The target was a PARP-type domain-containing protein from a Candidatus Rokubacteria bacterium, and the sequence used may represent a single domain. Its binding site lay mostly on beta strands and combined aromatic and aliphatic side chains with a few charged ones. The binder was a nanobody (VHH). All structures and binding outcomes here were computed, and none was tested by experiment.

Target sequence: MDEDVARQLIHQKLHEGRLPRSRAVDIWVAPGDGQVCDGCGTAIARKQQIVWGIATRDRTSLQFHEDCFQIWDAERLVLAPREPDGGKSPA

Starting nanobody: EVQLVESGGGLVQPGGSLRLSCAASGRTSSITVLGWFRQAPGKGRELVASIVVSTDDTYYPDSVEGRFTISRDNAKRMVYLQMNSLRAEDTAVYYCAAEVKLPSGRVYTYWGQGTQVTVSS

Residues were numbered sequentially along each chain, without an antibody numbering scheme. In the starting model, target Trp28 lay against binder Val33, Phe37, Ser50, Ala97 and Glu99, with the acidic target Asp26 nearby. Binder Glu99, Thr109 and Trp111 formed hydrogen bonds to the target backbone at Ile27 and Val29. Framework residues of the nanobody covered target Trp52, and binder Tyr59 rested on target Ile54, Arg59 and Ser61.

The first mutant, p.Thr109Gly in CDR3, was predicted to bind more weakly than the starting design. Threonine had formed a hydrogen bond to the backbone of target Val29, whereas the glycine mutant could not be placed reliably on the target. Removing the side chain probably cost that bond and may also have loosened the loop.

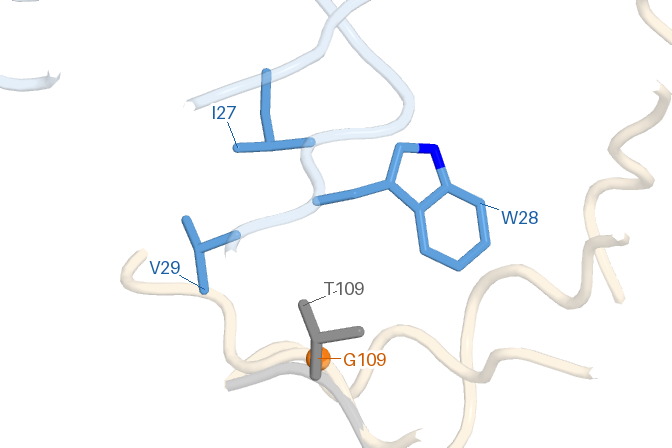
The p.Thr109Gly replacement is overlaid on the earlier pose, with the old residue in gray, the new one in orange and target Ile27, Trp28 and Val29 in blue. Dashes in these pictures mark polar contacts in a single prediction; the text counts only contacts that most of the models share.

In CDR1, p.Gly35Glu was disfavored by the calculation. Glycine had only grazed target Trp28, and no dependable arrangement of the complex emerged with glutamate. A charged side chain may have been hard to accommodate so close to the indole ring. The starting design was retained.

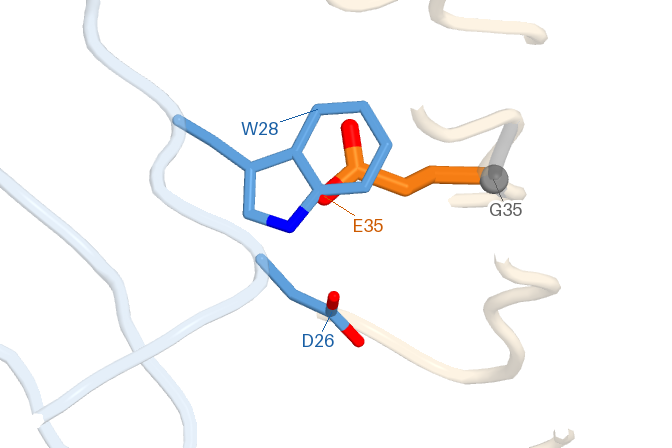
The p.Gly35Glu replacement is superimposed on the earlier pose beside target Asp26 and Trp28.

The CDR2 mutant p.Val52Arg was predicted to bind more tightly. Valine had scarcely reached target Asp26, but arginine formed a salt bridge with it. The longer, positively charged side chain apparently supplied a partner for a carboxylate to which valine could offer little. This mutant became the best design so far.

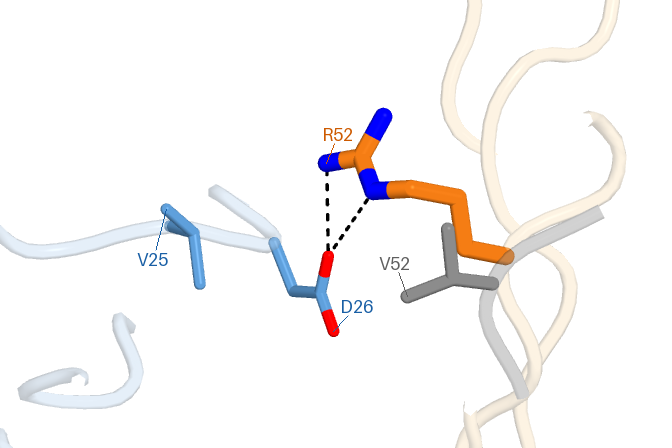
The p.Val52Arg replacement is shown with target Val25 and Asp26.

On that background, p.Gly35Met was predicted to destabilize the complex severely. Glycine's marginal contact with target Trp28 gave way to a model with no trustworthy binding orientation. Methionine is uncharged and often packs well against aromatic rings, so lack of room was a better shared explanation for this and the glutamate result than charge.

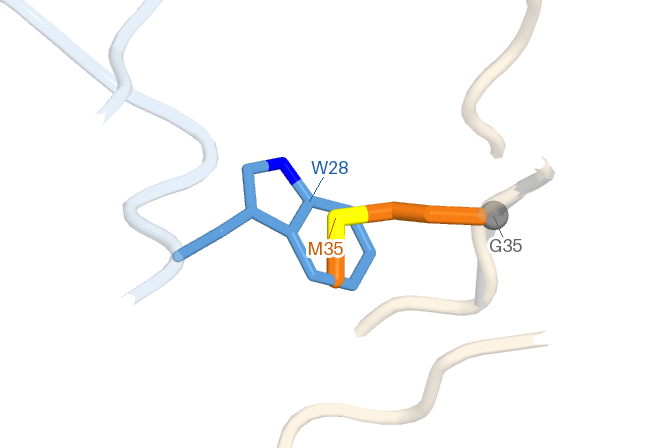
The p.Gly35Met replacement is laid over the earlier pose next to target Trp28.

The calculation favored p.Ser50Asn in CDR2. Serine had formed a hydrogen bond to target Asp26 and rested against Trp28. Asparagine formed hydrogen bonds to both and also packed against Asp26, plausibly because its amide can donate and accept at once. Elsewhere, binder Tyr59 gained contact with target Thr60, while binder Arg45 and Leu47 lost their packing against target Trp52 and Ile54, respectively. Asn50 was carried forward with Arg52.

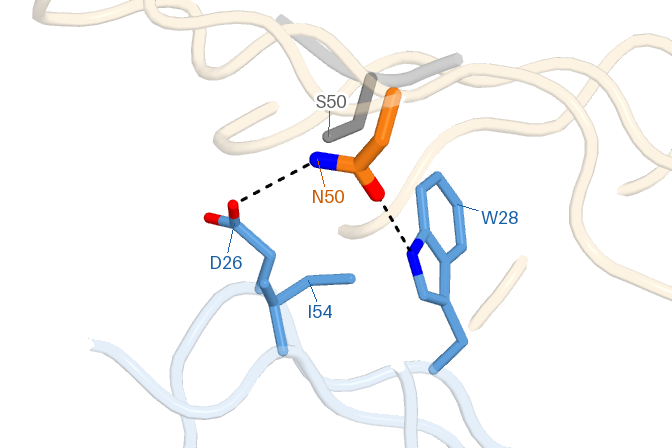
The p.Ser50Asn replacement appears among target Asp26, Trp28 and Ile54.

With p.Thr109Met, the nanobody was much less likely to bind, by the model. In the best design so far, threonine both lay against target Trp28 and bonded to the backbone of Val29. The mutant had no reliable placement. Methionine offered more nonpolar surface, but presumably this could not make up for the missing hydroxyl group.

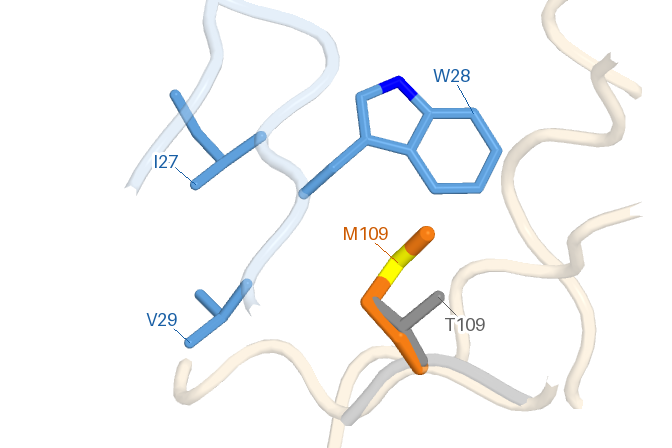
The p.Thr109Met replacement is overlaid on the earlier pose near target Ile27, Trp28 and Val29.

Much weaker binding was predicted for p.Val33Tyr in CDR1. The compact valine had fitted against target Asp26 and Trp28, and with tyrosine the geometry of the complex became uncertain. A large ring probably could not occupy the same space without displacing these target residues or their binder partners.

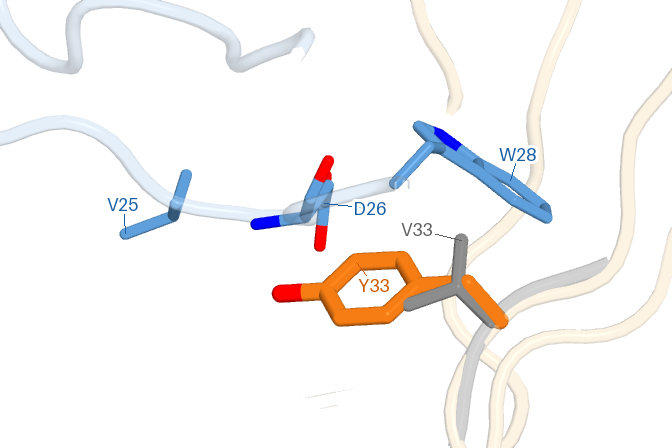
The p.Val33Tyr replacement is superimposed on the earlier pose with target Val25, Asp26 and Trp28.

The mutant p.Thr109Ile was strongly disfavored by the calculation. No credible contacts could be assigned in place of those that threonine had made with target Trp28 and Val29. Isoleucine shares threonine's branching at the beta carbon, which suggested that branching alone did not satisfy this position.

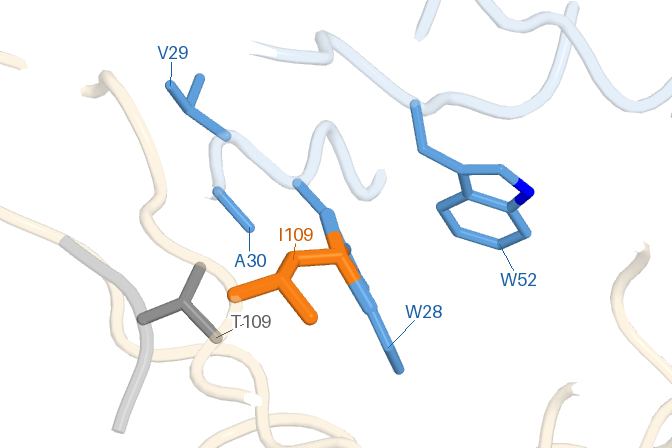
The p.Thr109Ile replacement is shown with target Trp28, Val29, Ala30 and Trp52.

Predicted binding was essentially unchanged by p.Leu34Ile in CDR1. Both isomers made only glancing contact with target Trp28, so the difference in their shapes probably mattered little to the interface. Binder Leu47 regained its packing against target Ile54 without evident benefit, and Leu34 was kept.

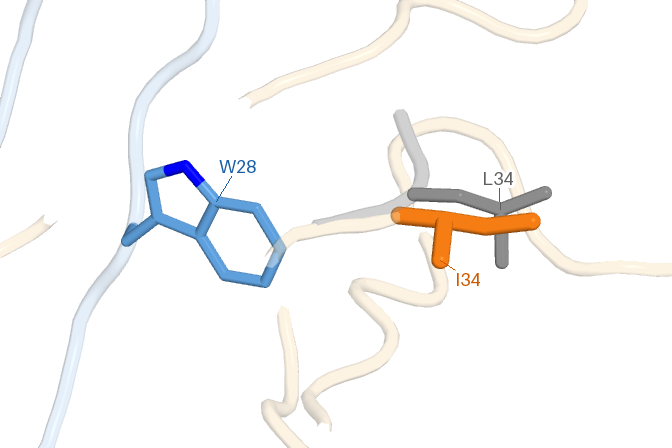
The p.Leu34Ile replacement appears beside target Trp28.

The replacement p.Thr109Val was predicted to destabilize the complex greatly. Threonine had touched target Trp28 and bonded to the Val29 backbone, but valine yielded no convincing complex. The comparison was informative because valine is nearly the same size and shape, with a methyl group where threonine has a hydroxyl. It pointed to the lost hydrogen bond, more than to crowding, as the likely cause.

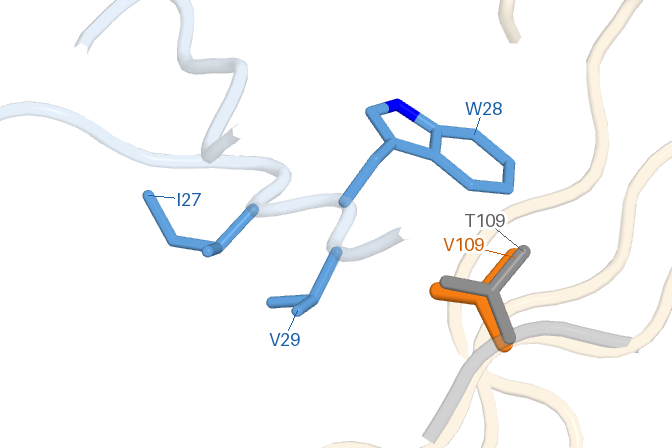
The p.Thr109Val replacement is laid over the earlier pose alongside target Ile27, Trp28 and Val29.

By the model, p.Thr109Glu made binding far less likely. The mutant could not be positioned with any certainty against target Trp28 and Val29, threonine's former partners. Polarity alone therefore seemed insufficient: glutamate is longer than threonine, and its charged carboxylate cannot donate a hydrogen bond as a hydroxyl can.

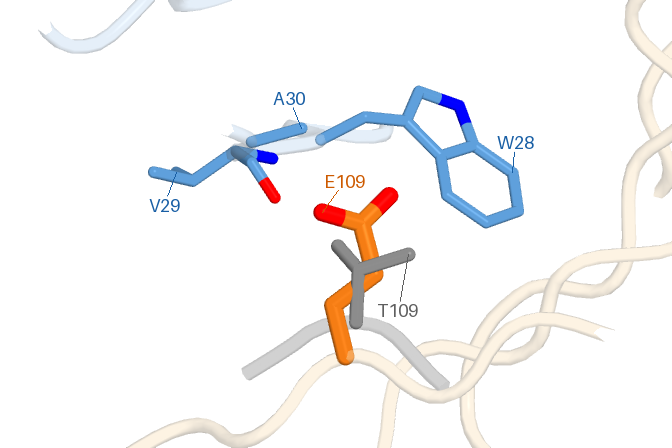
The p.Thr109Glu replacement is overlaid on the earlier pose with target Trp28, Val29 and Ala30.

The CDR3 mutant p.Val107Tyr was predicted to bind about as well as the best design so far. Valine had lightly brushed target Ile27 and Val29, whereas tyrosine packed against Ile27. There appeared to be room for a ring here, but the closer contact brought no clear advantage, and Val107 stayed.

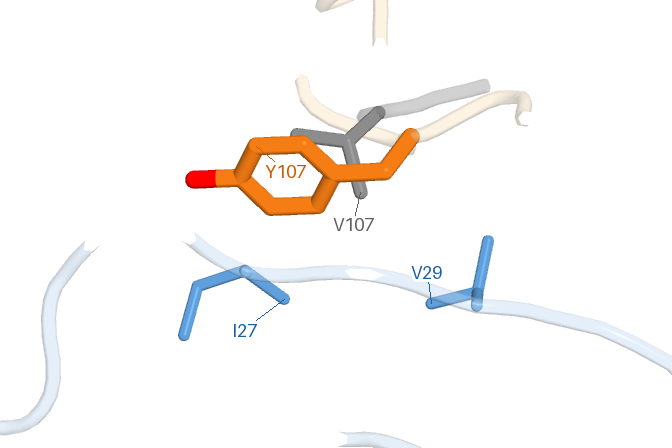
The p.Val107Tyr replacement is shown near target Ile27 and Val29.

Weaker binding was predicted for p.Arg52Lys. Both side chains formed a salt bridge with target Asp26, so the contacts alone did not explain the difference. Arginine's flat guanidinium group may have met the carboxylate with better geometry than lysine's amino group. Arg52 was retained.

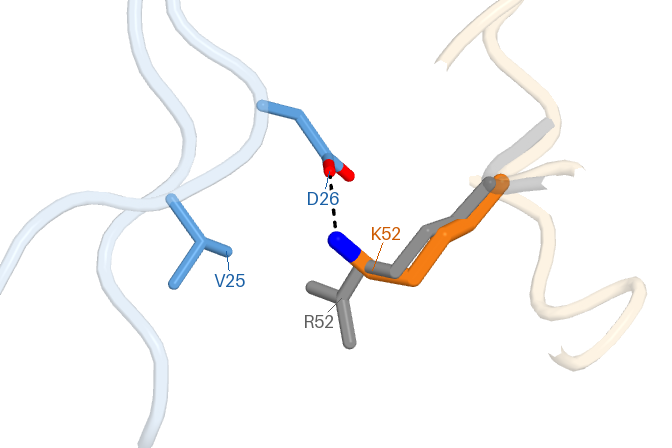
The p.Arg52Lys replacement appears with target Val25 and Asp26.

The calculation heavily disfavored p.Thr109Tyr. Where threonine had engaged target Trp28 and the Val29 backbone, tyrosine gave no well-defined binding mode. It does carry a hydroxyl, but at the far end of a rigid ring, probably too distant from the main chain to make the same bond.

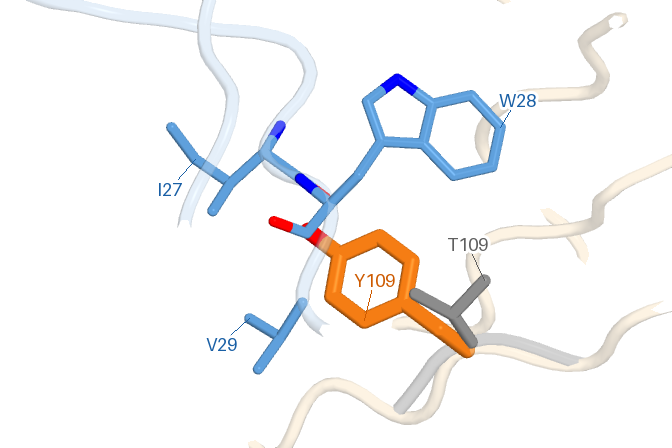
The p.Thr109Tyr replacement is superimposed on the earlier pose beside target Ile27, Trp28 and Val29.

In CDR3, p.Ala98Lys was roughly neutral in the calculation. Lysine, like alanine, hardly touched target Trp28, which suggested that the side chain pointed away from the interface. The hydrogen bond between binder Asn50 and target Trp28 was lost with no clear penalty. The replacement was not carried forward.

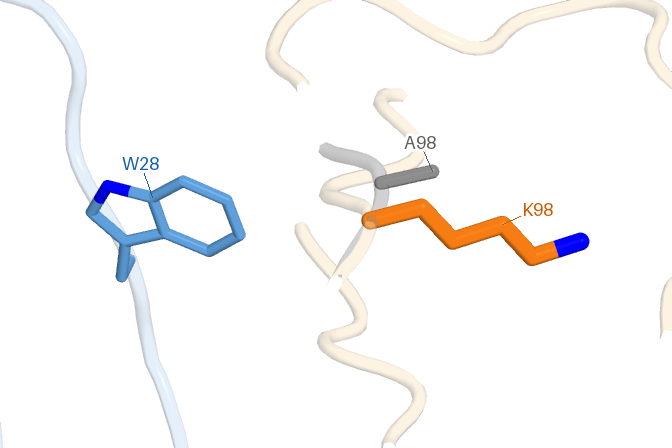
The p.Ala98Lys replacement is shown next to target Trp28.

At the neighboring position, p.Glu99Ser gave a mutant predicted to bind much more tightly. In the best design so far, glutamate had only packed against target Trp28. Serine kept that contact and added a hydrogen bond to the backbone of target Ile27, a type of contact glutamate had made in the starting model. Binder Arg52 also gained packing against target Asp26, and binder Val107 against target Ile27 and Trp28. The smaller side chain may have let the surfaces settle closer together. Removing a negative charge may have helped too, since Glu99 had been close to target Asp26 at the start. Ser99 was kept.

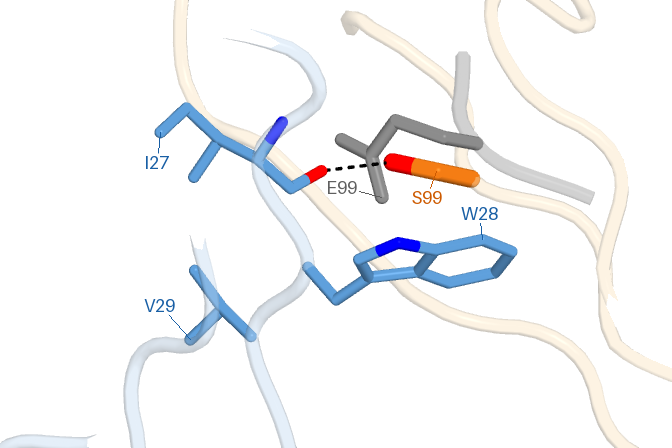
The p.Glu99Ser replacement appears alongside target Ile27, Trp28 and Val29.

Introduced into that design, p.Gly35His was predicted to weaken binding sharply. Glycine had still been just within reach of target Trp28, and histidine left the nanobody without a reliable position on the target. As with glutamate and methionine, the simplest inference was that the side chain did not fit.

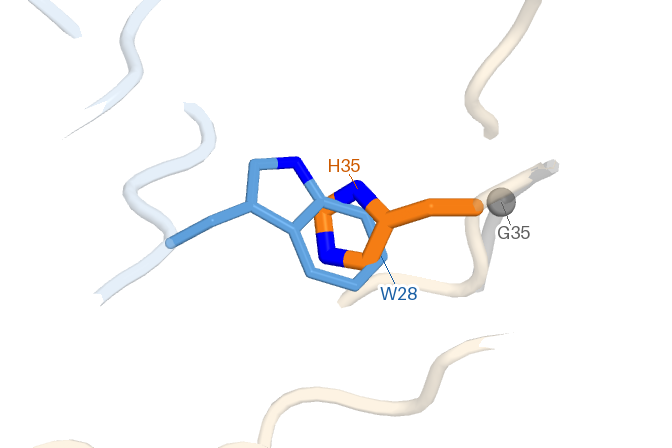
The p.Gly35His replacement is laid over the earlier pose near target Trp28.

The best design overall combined p.Ser50Asn, p.Val52Arg and p.Glu99Ser. It was predicted to bind much more tightly than the starting nanobody, and its interface was modelled with confidence.

Final nanobody: EVQLVESGGGLVQPGGSLRLSCAASGRTSSITVLGWFRQAPGKGRELVANIRVSTDDTYYPDSVEGRFTISRDNAKRMVYLQMNSLRAEDTAVYYCAASVKLPSGRVYTYWGQGTQVTVSS

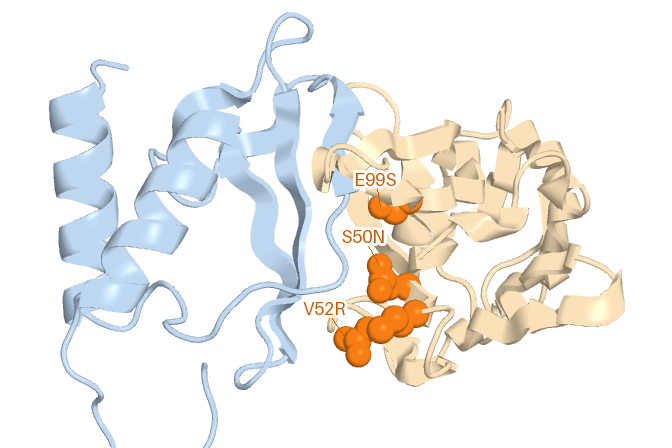
The whole final complex is shown with the target in pale blue, the binder in pale orange and the side chains of binder Asn50, Arg52 and Ser99 as orange spheres.

Taken together, the predictions favored a binder that fitted closely around target Trp28 while satisfying the polar groups beside it. Binder Val33, Phe37, Asn50, Ala97, Ser99, Val107 and Thr109 surrounded that tryptophan. Target Asp26 was best served by an amide at binder position 50 and by arginine, in preference to lysine or valine, at position 52. The target backbone at Ile27 and Val29 was best matched by short hydroxyl-bearing side chains, serine at binder position 99 and threonine at 109.

Other contacts supported the final model, although they were not tested by replacement. The aromatic binder residues Phe37 and Trp111 covered target Trp52, and binder Tyr59 lay across target Ile54 and Arg59 through Ser61. Binder Asp57 formed a salt bridge with target Arg59, and binder Gln39 a hydrogen bond with target Asp33.

The calculations tolerated the replacements tried at binder positions 34, 98 and 107 without rewarding them. They argued against a large ring in place of Val33, a sizable side chain in place of Gly35, glutamate at position 99, and every tested substitute for Thr109, none of which kept a hydroxyl close to the main chain.